Minibinder variants against Demequina single-stranded DNA-binding protein

The target was the single-stranded DNA-binding protein from Demequina.

Target sequence: MNELQVTVVGWAATDVRLTVGKNGAAVASFRLASTPRYFDRARGEWVDGSTEWFTVRAFRGSAILIKQSVEKGQPVLVTGRMRTNLWESEKGPRTDLVIDATAVGHDLTRGFATFTRAVGDESMGEGDGTAAGEAIEAARGEAEEHGPGGEELDEPEDAEVEEPTLVR

Starting binder sequence: SDLFDEAKRLMSEIFAIMMRYRNDEFYREFFNLFDRYWGYYEKAAAGEPVSDADLEQLIAELKSVLARLRAANQ

A model of the two together, with the target as the first chain:
């Protein structure tokens, strides 16, 4: 199975949007911006390349945790499988870069973060009183009932190898 | 010219300056403009019309942020 595995360090450029698909599965999405730096040998210095923008998608339990943990403007690291989405604009074809994330974290070279273990995730209920349980319940209260038009909220077809997205 | 491409170019320049110099003075203003850009982009991707006037207004605001950000990092 051939897949484009990527790791991208950048910034959450939008808030995380949580939607519930036709099959009831939660999907989180946000825009990720990354400005790579390259060493310019002719100038002897590092220069900024072009900012690249990605749509990050995360599924199921990790979707809810990401919604509650990542806010617009925060530095993040995303790993997952990259695919392209082609569409036709009035000016010709456009390519969107999409990452189906297997992990999302904060970039701790740029700030502090606190961590709360996601216990009770399998229950998905209230009443266990954990911070993770409370965050999950809040996220479900904010979920959109339907995604924007044209959503396919299924996991990638050939992505059978997932590292755990929930930490115990 | 393609107004989406011009707006994207401006946003890319602003973002790079903010990240390189860790200048967050215009953070809220920039991300509000960024949200507007992606709202228009999503409409276009769905086949909905997007007004050139709306994109030109966004571009004018992005140019203002970029100019102020450059002045602040002199």

Nothing was measured at the bench; all structures and effects on binding were computed predictions.

1. K8W/F15V changed two residues on binder helix 1, where K8 had rested against target W53 and F15 against target W11 and A33. The pair was predicted to be a large loss for binding, and the starting design remained the incumbent. The variant could not be placed reliably on the target. A bulky tryptophan may have crowded target W53, but the two mutations were not tested separately.

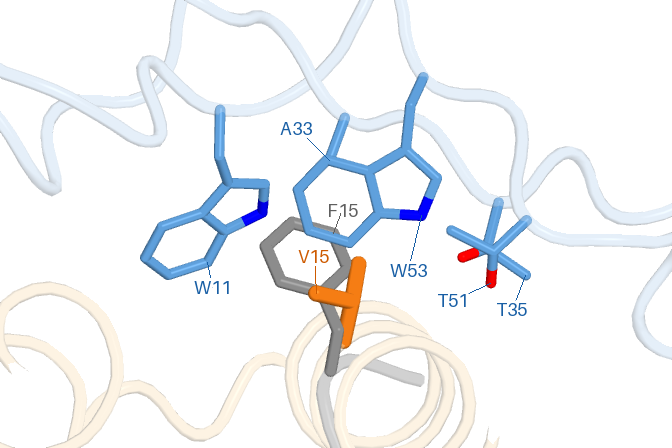
F15V beside target W11, A33, T35, T51 and W53, with the old side chain gray, the new one orange and target residues blue. Throughout, dashed lines are the polar contacts of just the one model drawn; the description keeps to bonds found in a majority of the models.

2. F15G/W38F removed the ring lying against target W11 and A33 and shrank the helix 2 tryptophan that met target R31 and W53. For predicted binding, this was highly beneficial, and the design became the incumbent. G15 only grazed the target, while F38 kept both partners and added target T14. Binder F34 shifted from target A13 to W11. The smaller ring at 38 may have seated helix 2 better, though the credit could not be divided.

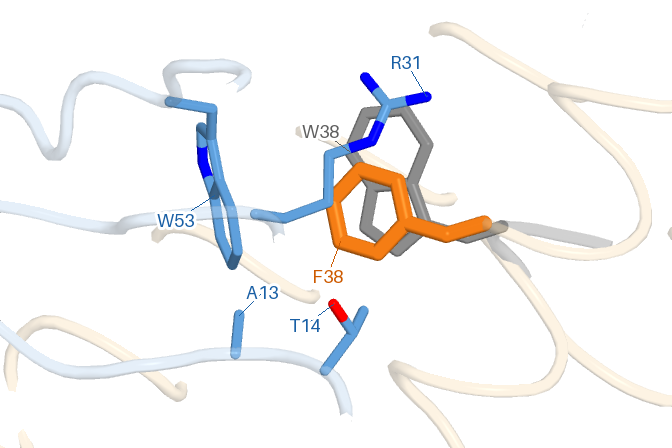
W38F with target A13, T14, R31 and W53.

3. F34S/E42D altered helix 2, where F34 had touched target W11 and W53 and E42 had formed salt bridges with target R17 and R31. Predicted binding went up, and both mutations were carried forward. S34 hydrogen-bonded to the backbone of target A13, while D42 kept the R31 bridge and reached target P148 and G149. Binder D35 gained a backbone-to-backbone hydrogen bond with target A13, and binder N32 bonded to target K72. A small residue at 34 plausibly let the helix approach more closely.

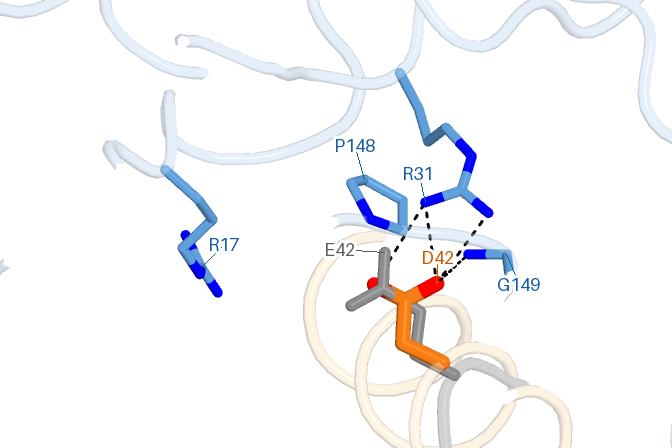
E42D with target R17, R31, P148 and G149.

4. S51D/D52E changed a binder loop residue and its neighbor on helix 3, neither in steady contact with the target. Modelled engagement of the target persisted essentially unchanged, and the incumbent was kept. The new side chains found no lasting partners either, which probably explained the lack of effect.

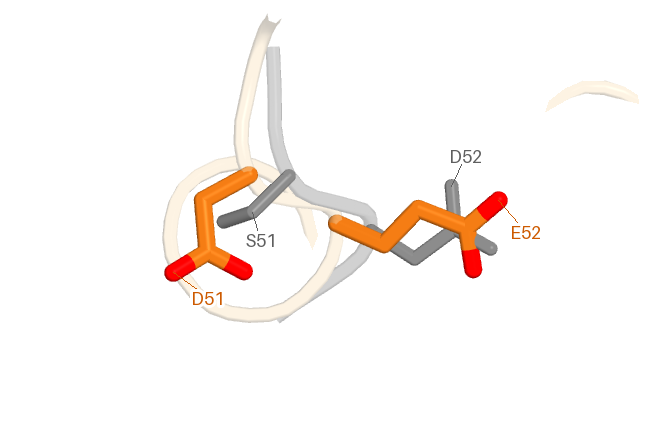
S51D and D52E, with no target residue near enough to draw.

5. R20D/Y41Q replaced a helix 1 arginine paired with target D48 and a helix 2 tyrosine that lay against target W87, R94 and D96, hydrogen-bonding to the last. The prediction amounted to a loss for binding, and neither mutation was kept. D20 lost the salt bridge and merely brushed target R37. Q41 still touched target W87 and bonded to target R31, but that apparently did not make up for the missing ring, the missing charge pair, or both.

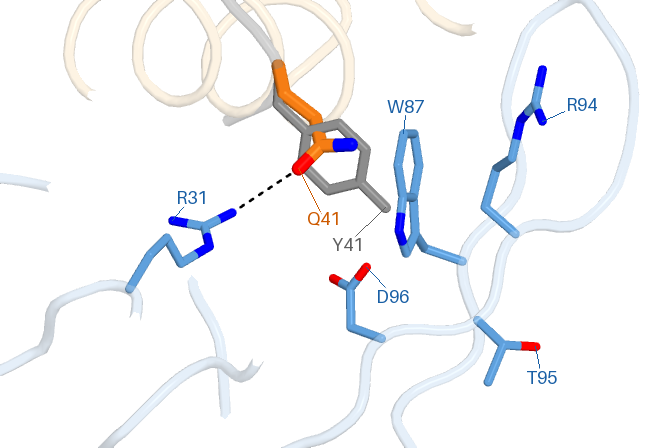
Y41Q with target R31, W87, R94, T95 and D96.

6. F4W/S34D enlarged a helix 1 residue that had skimmed target R94 and put a charge in place of the serine bonded to target A13. For computed binding, the pair was very harmful, so the incumbent stood. No dependable bound arrangement emerged. Aspartate is costly to strip of water and may have fitted poorly against the target backbone, although W4 could also have contributed.

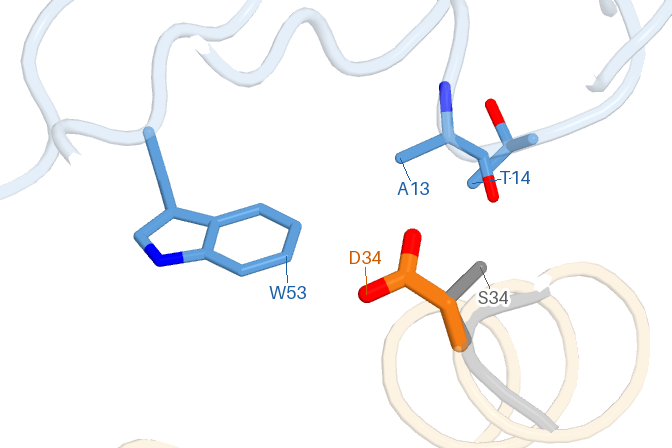
S34D, laid onto the incumbent's pose, with target A13, T14 and W53.

7. F30T/Y41D removed two helix 2 rings, F30 lightly touching target W11 and W53, and Y41 lying against target W87, R94 and D96. Predicted binding went down sharply, and the design was dropped. T30 made no steady contact. D41 formed salt bridges with target K91 and R94, but binder D2 and D5 lost theirs to R94. The new acid may have displaced existing charge pairs while giving up the tyrosine's broad packing surface.

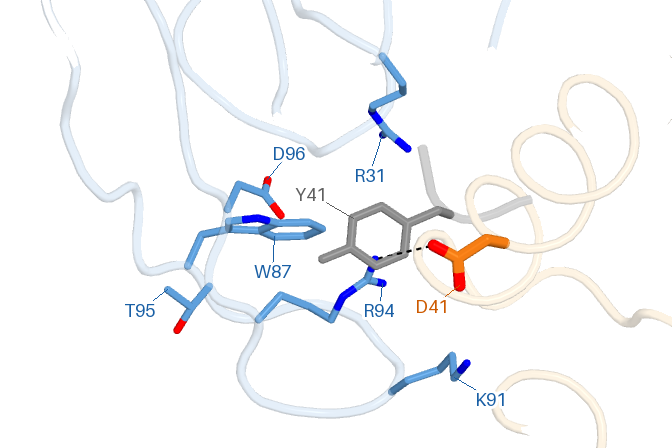
Y41D with target R31, W87, K91, R94 and D96.

8. A16S/D35W changed a helix 1 alanine at the edge of target T35 and T51, along with a well-connected helix 2 aspartate. D35 had bridged to target R17 and K72 and hydrogen-bonded to the backbone of target A13 and D15. Modelled engagement waned greatly, leaving the incumbent in place. S16 gained hydrogen bonds to target T51, while W35 simply leaned on target T14 and D15. Losing the aspartate's polar network probably outweighed the added bonds.

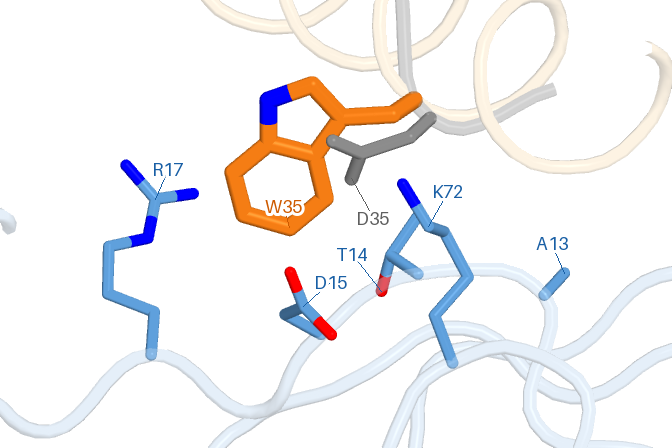
D35W with target A13, T14, D15, R17 and K72.

9. S34M/Y41T replaced the serine bonded to target A13 and the tyrosine against target W87, R94 and D96. This was a large predicted loss for binding and was not retained. M34 contacted target W11, A13 and W53, but binder N32 and D35 lost their respective hydrogen bonds to target K72 and A13. T41 scarcely reached target R31 and W87. Methionine may have propped the helix away, while threonine seemed too short to stand in for a ring.

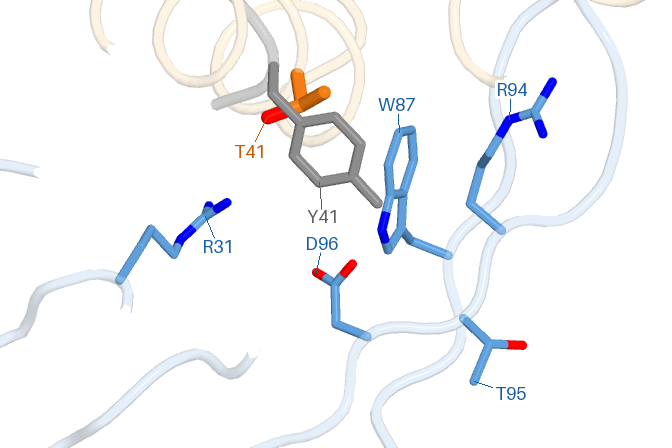
Y41T with target R31, W87, R94, T95 and D96.

10. F4H/F38R exchanged two binder phenylalanines, F4 on the fringe of target R94 and F38 nestled among target T14, R31 and W53. For binding, the change was predicted to be severely harmful, and the incumbent held. The variant had no trustworthy placement from which to read contacts. Repulsion between the new arginine and target R31 was one plausible cause.

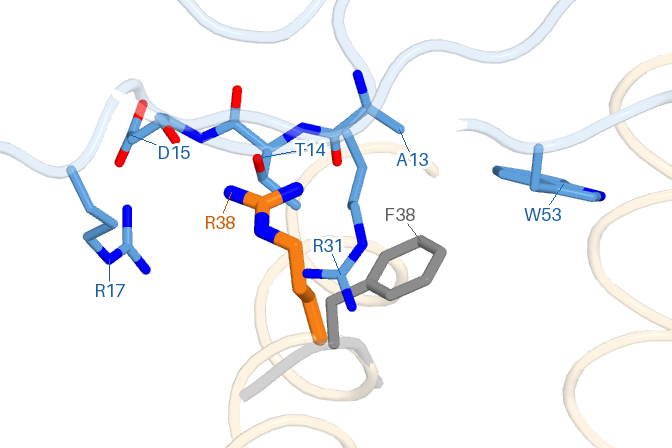
F38R, laid onto the incumbent's pose, with target T14, D15, R17, R31 and W53.

11. D5V/D42E changed a helix 1 acid paired with target R94 and lengthened the helix 2 acid that met target R31, P148 and G149. Predicted binding stayed about where it was, and the incumbent was retained. V5 barely reached target R94, and E42 kept only the R31 salt bridge. The lost contacts therefore looked dispensable, perhaps in part because binder D2 still paired with target R94.

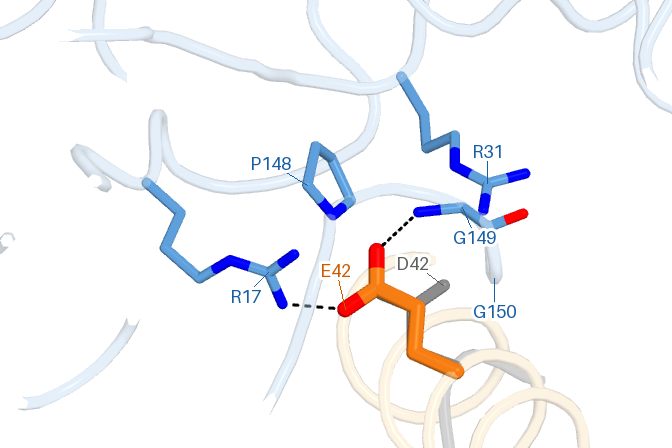
D42E with target R17, R31, P148, G149 and G150.

12. R20N/D42V neutralized two binder residues, R20 having paired with target D48 and D42 with target R31. Computed engagement of the target waned steeply, and both mutations were discarded. No convincing complex was obtained. Removing a salt bridge from each of helices 1 and 2 may have been too costly, but the share of each mutation was unknown.

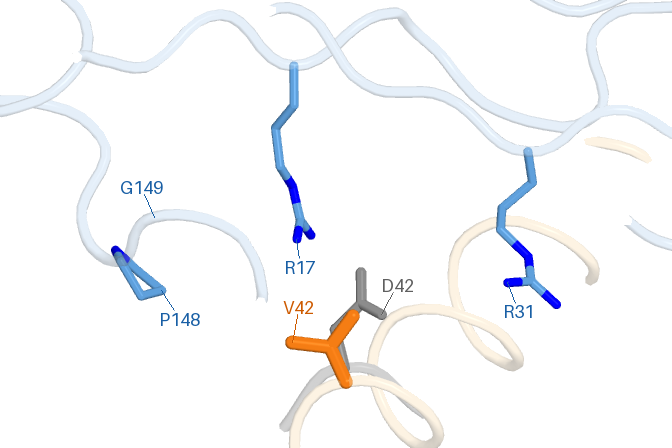
D42V with target R17, R31, P148 and G149.

13. D5W/F38E replaced the acid paired with target R94 and the ring set against target T14, R31 and W53. The result was a major predicted loss for binding, so the incumbent stayed. The variant's position on the target was uncertain. Since valine had been tolerated at binder position 5, losing the ring at 38 seemed a likelier cause than losing the salt bridge, though the bulk of W5 could not be excluded.

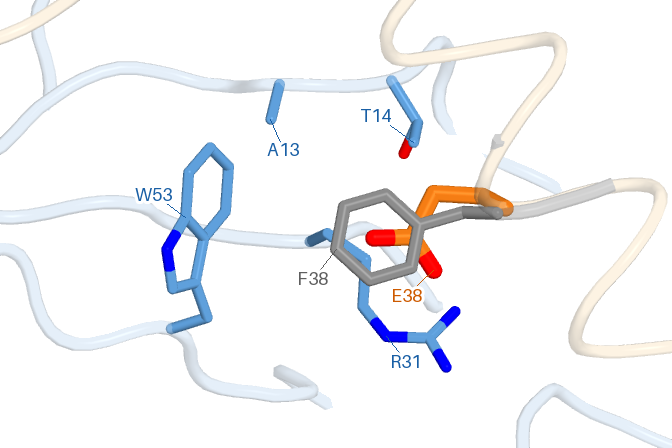
F38E, laid onto the incumbent's pose, with target A13, T14, R31 and W53.

14. Y21G/A45E changed a helix 1 tyrosine with no lasting target contact and a helix 2 alanine touching target W87 and G149. For predicted binding, the pair was largely inconsequential, and it was not adopted. G21 remained out of contact. E45 still touched target W87 and hydrogen-bonded to target N85, but sat near the like charge of target D96, while binder D42 lost target P148 and G149. These gains and costs may have cancelled.

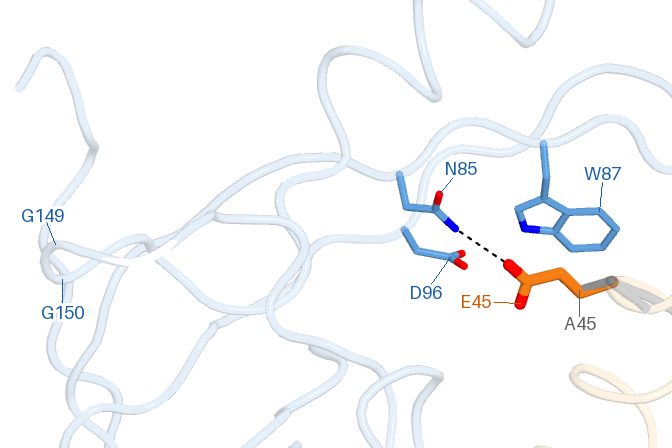
A45E with target N85, W87, D96, G149 and G150.

15. M11L/S34A swapped the helix 1 methionine resting on target W53 and removed the hydroxyl bonded to target A13. Expected binding stayed roughly put, and so did the incumbent. L11 preserved the W53 contact. A34 only grazed target A13 and T14, and binder D35 lost its hydrogen bonds to the backbone of target A13 and D15. This suggested that smallness mattered more than hydrogen bonding at position 34.

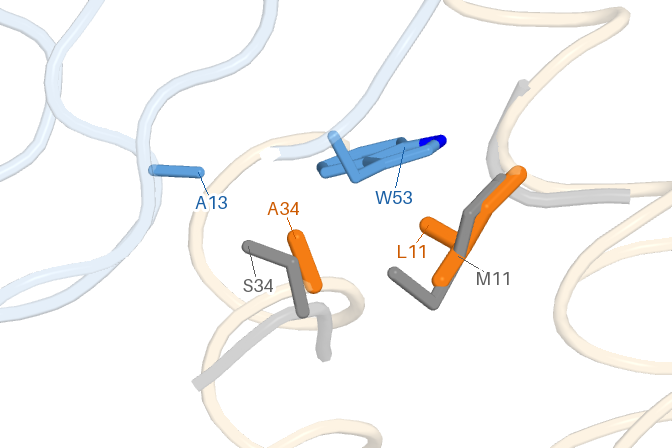
S34A and M11L with target A13 and W53.

16. G15F/A45K restored phenylalanine where glycine had hardly touched target W11 and T35, and replaced the alanine beside target W87 and G149. Predicted engagement intensified, and this design became the incumbent. F15 spread across target W11, A33, S34, T35 and T51. K45 lay along target W87 and formed salt bridges with target D96 and E151. Renewed hydrophobic packing and a positive charge between two acids could each have helped, but neither was isolated.

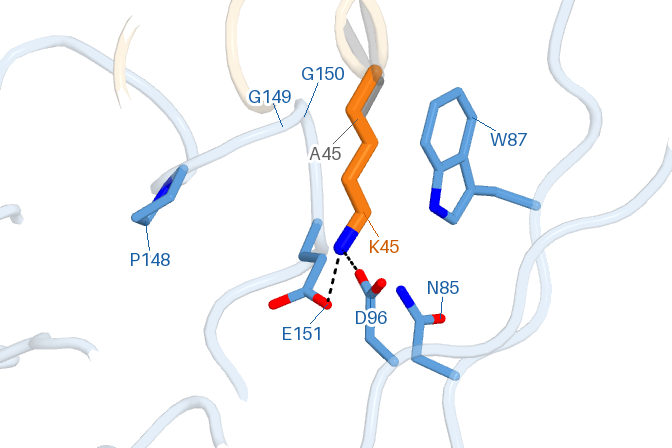
A45K with target N85, W87, D96, G149 and E151.

17. S34W/F38Y enlarged the serine bonded to target A13 and added a hydroxyl to the ring against target T14, R31 and W53. The prediction was a heavy loss for binding, and the design was set aside. Y38 kept the same partners. W34 pressed on target A13 and A33, while binder D35 lost its bonds to the target backbone and binder Y41 lost target R94. The tryptophan probably wedged helix 2 outward, though a cost from Y38 remained possible.

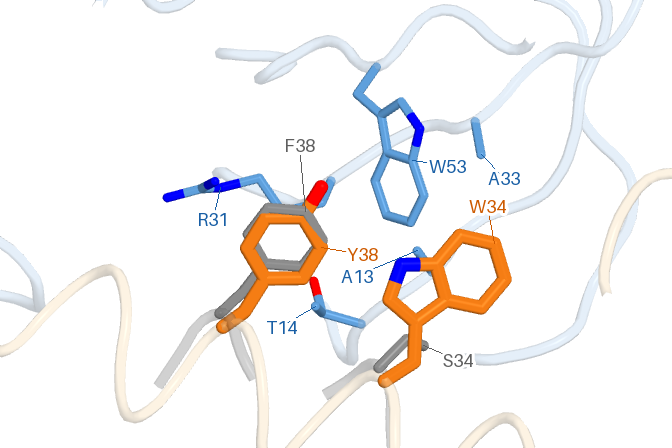
S34W and F38Y with target A13, T14, R31, A33 and W53.

Design 16 was the best overall and was predicted to bind far better than the start, with a confidently modelled interface. It carried F34S/W38F/E42D/A45K, position 15 having returned to phenylalanine.

Final binder sequence: SDLFDEAKRLMSEIFAIMMRYRNDEFYREFFNLSDRYFGYYDKAKAGEPVSDADLEQLIAELKSVLARLRAANQ

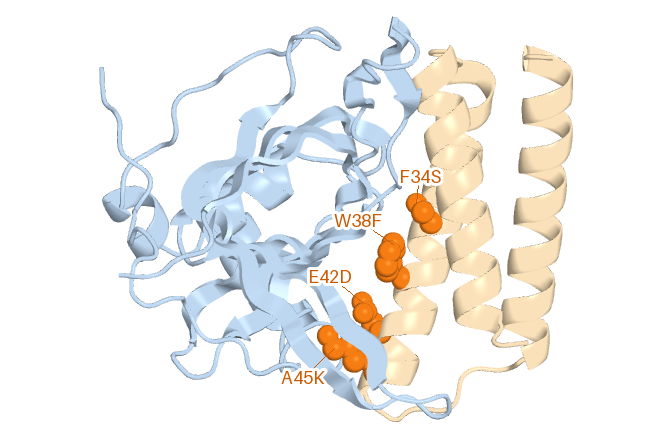
The final complex, with the target pale blue, the binder pale orange and the side chains that differ from the start as orange spheres.

The predictions favored a binder whose first two helices covered the target's tryptophans with nonpolar side chains. Binder F15, M19, Y27 and F31 gathered around target W11, binder K8, M11 and F38 lay against target W53, and binder Y41 and K45 met target W87. The preferred combination had phenylalanine at 15 and 38, tyrosine at 41, methionine or leucine at 11, and a small residue, serine or alanine, at 34. Around that core, the predictions favored complementary charges: aspartate at 35 for target K72, either acid at 42 for target R31, and lysine at 45 for target D96 and E151.

Because mutations came in pairs, the warnings for single positions were inferences. The predictions disfavored designs with a bulky or acidic residue at 34, a charge at 38, a smaller nonaromatic residue at 41, or a hydrophobic residue in place of the acid at 35 or 42.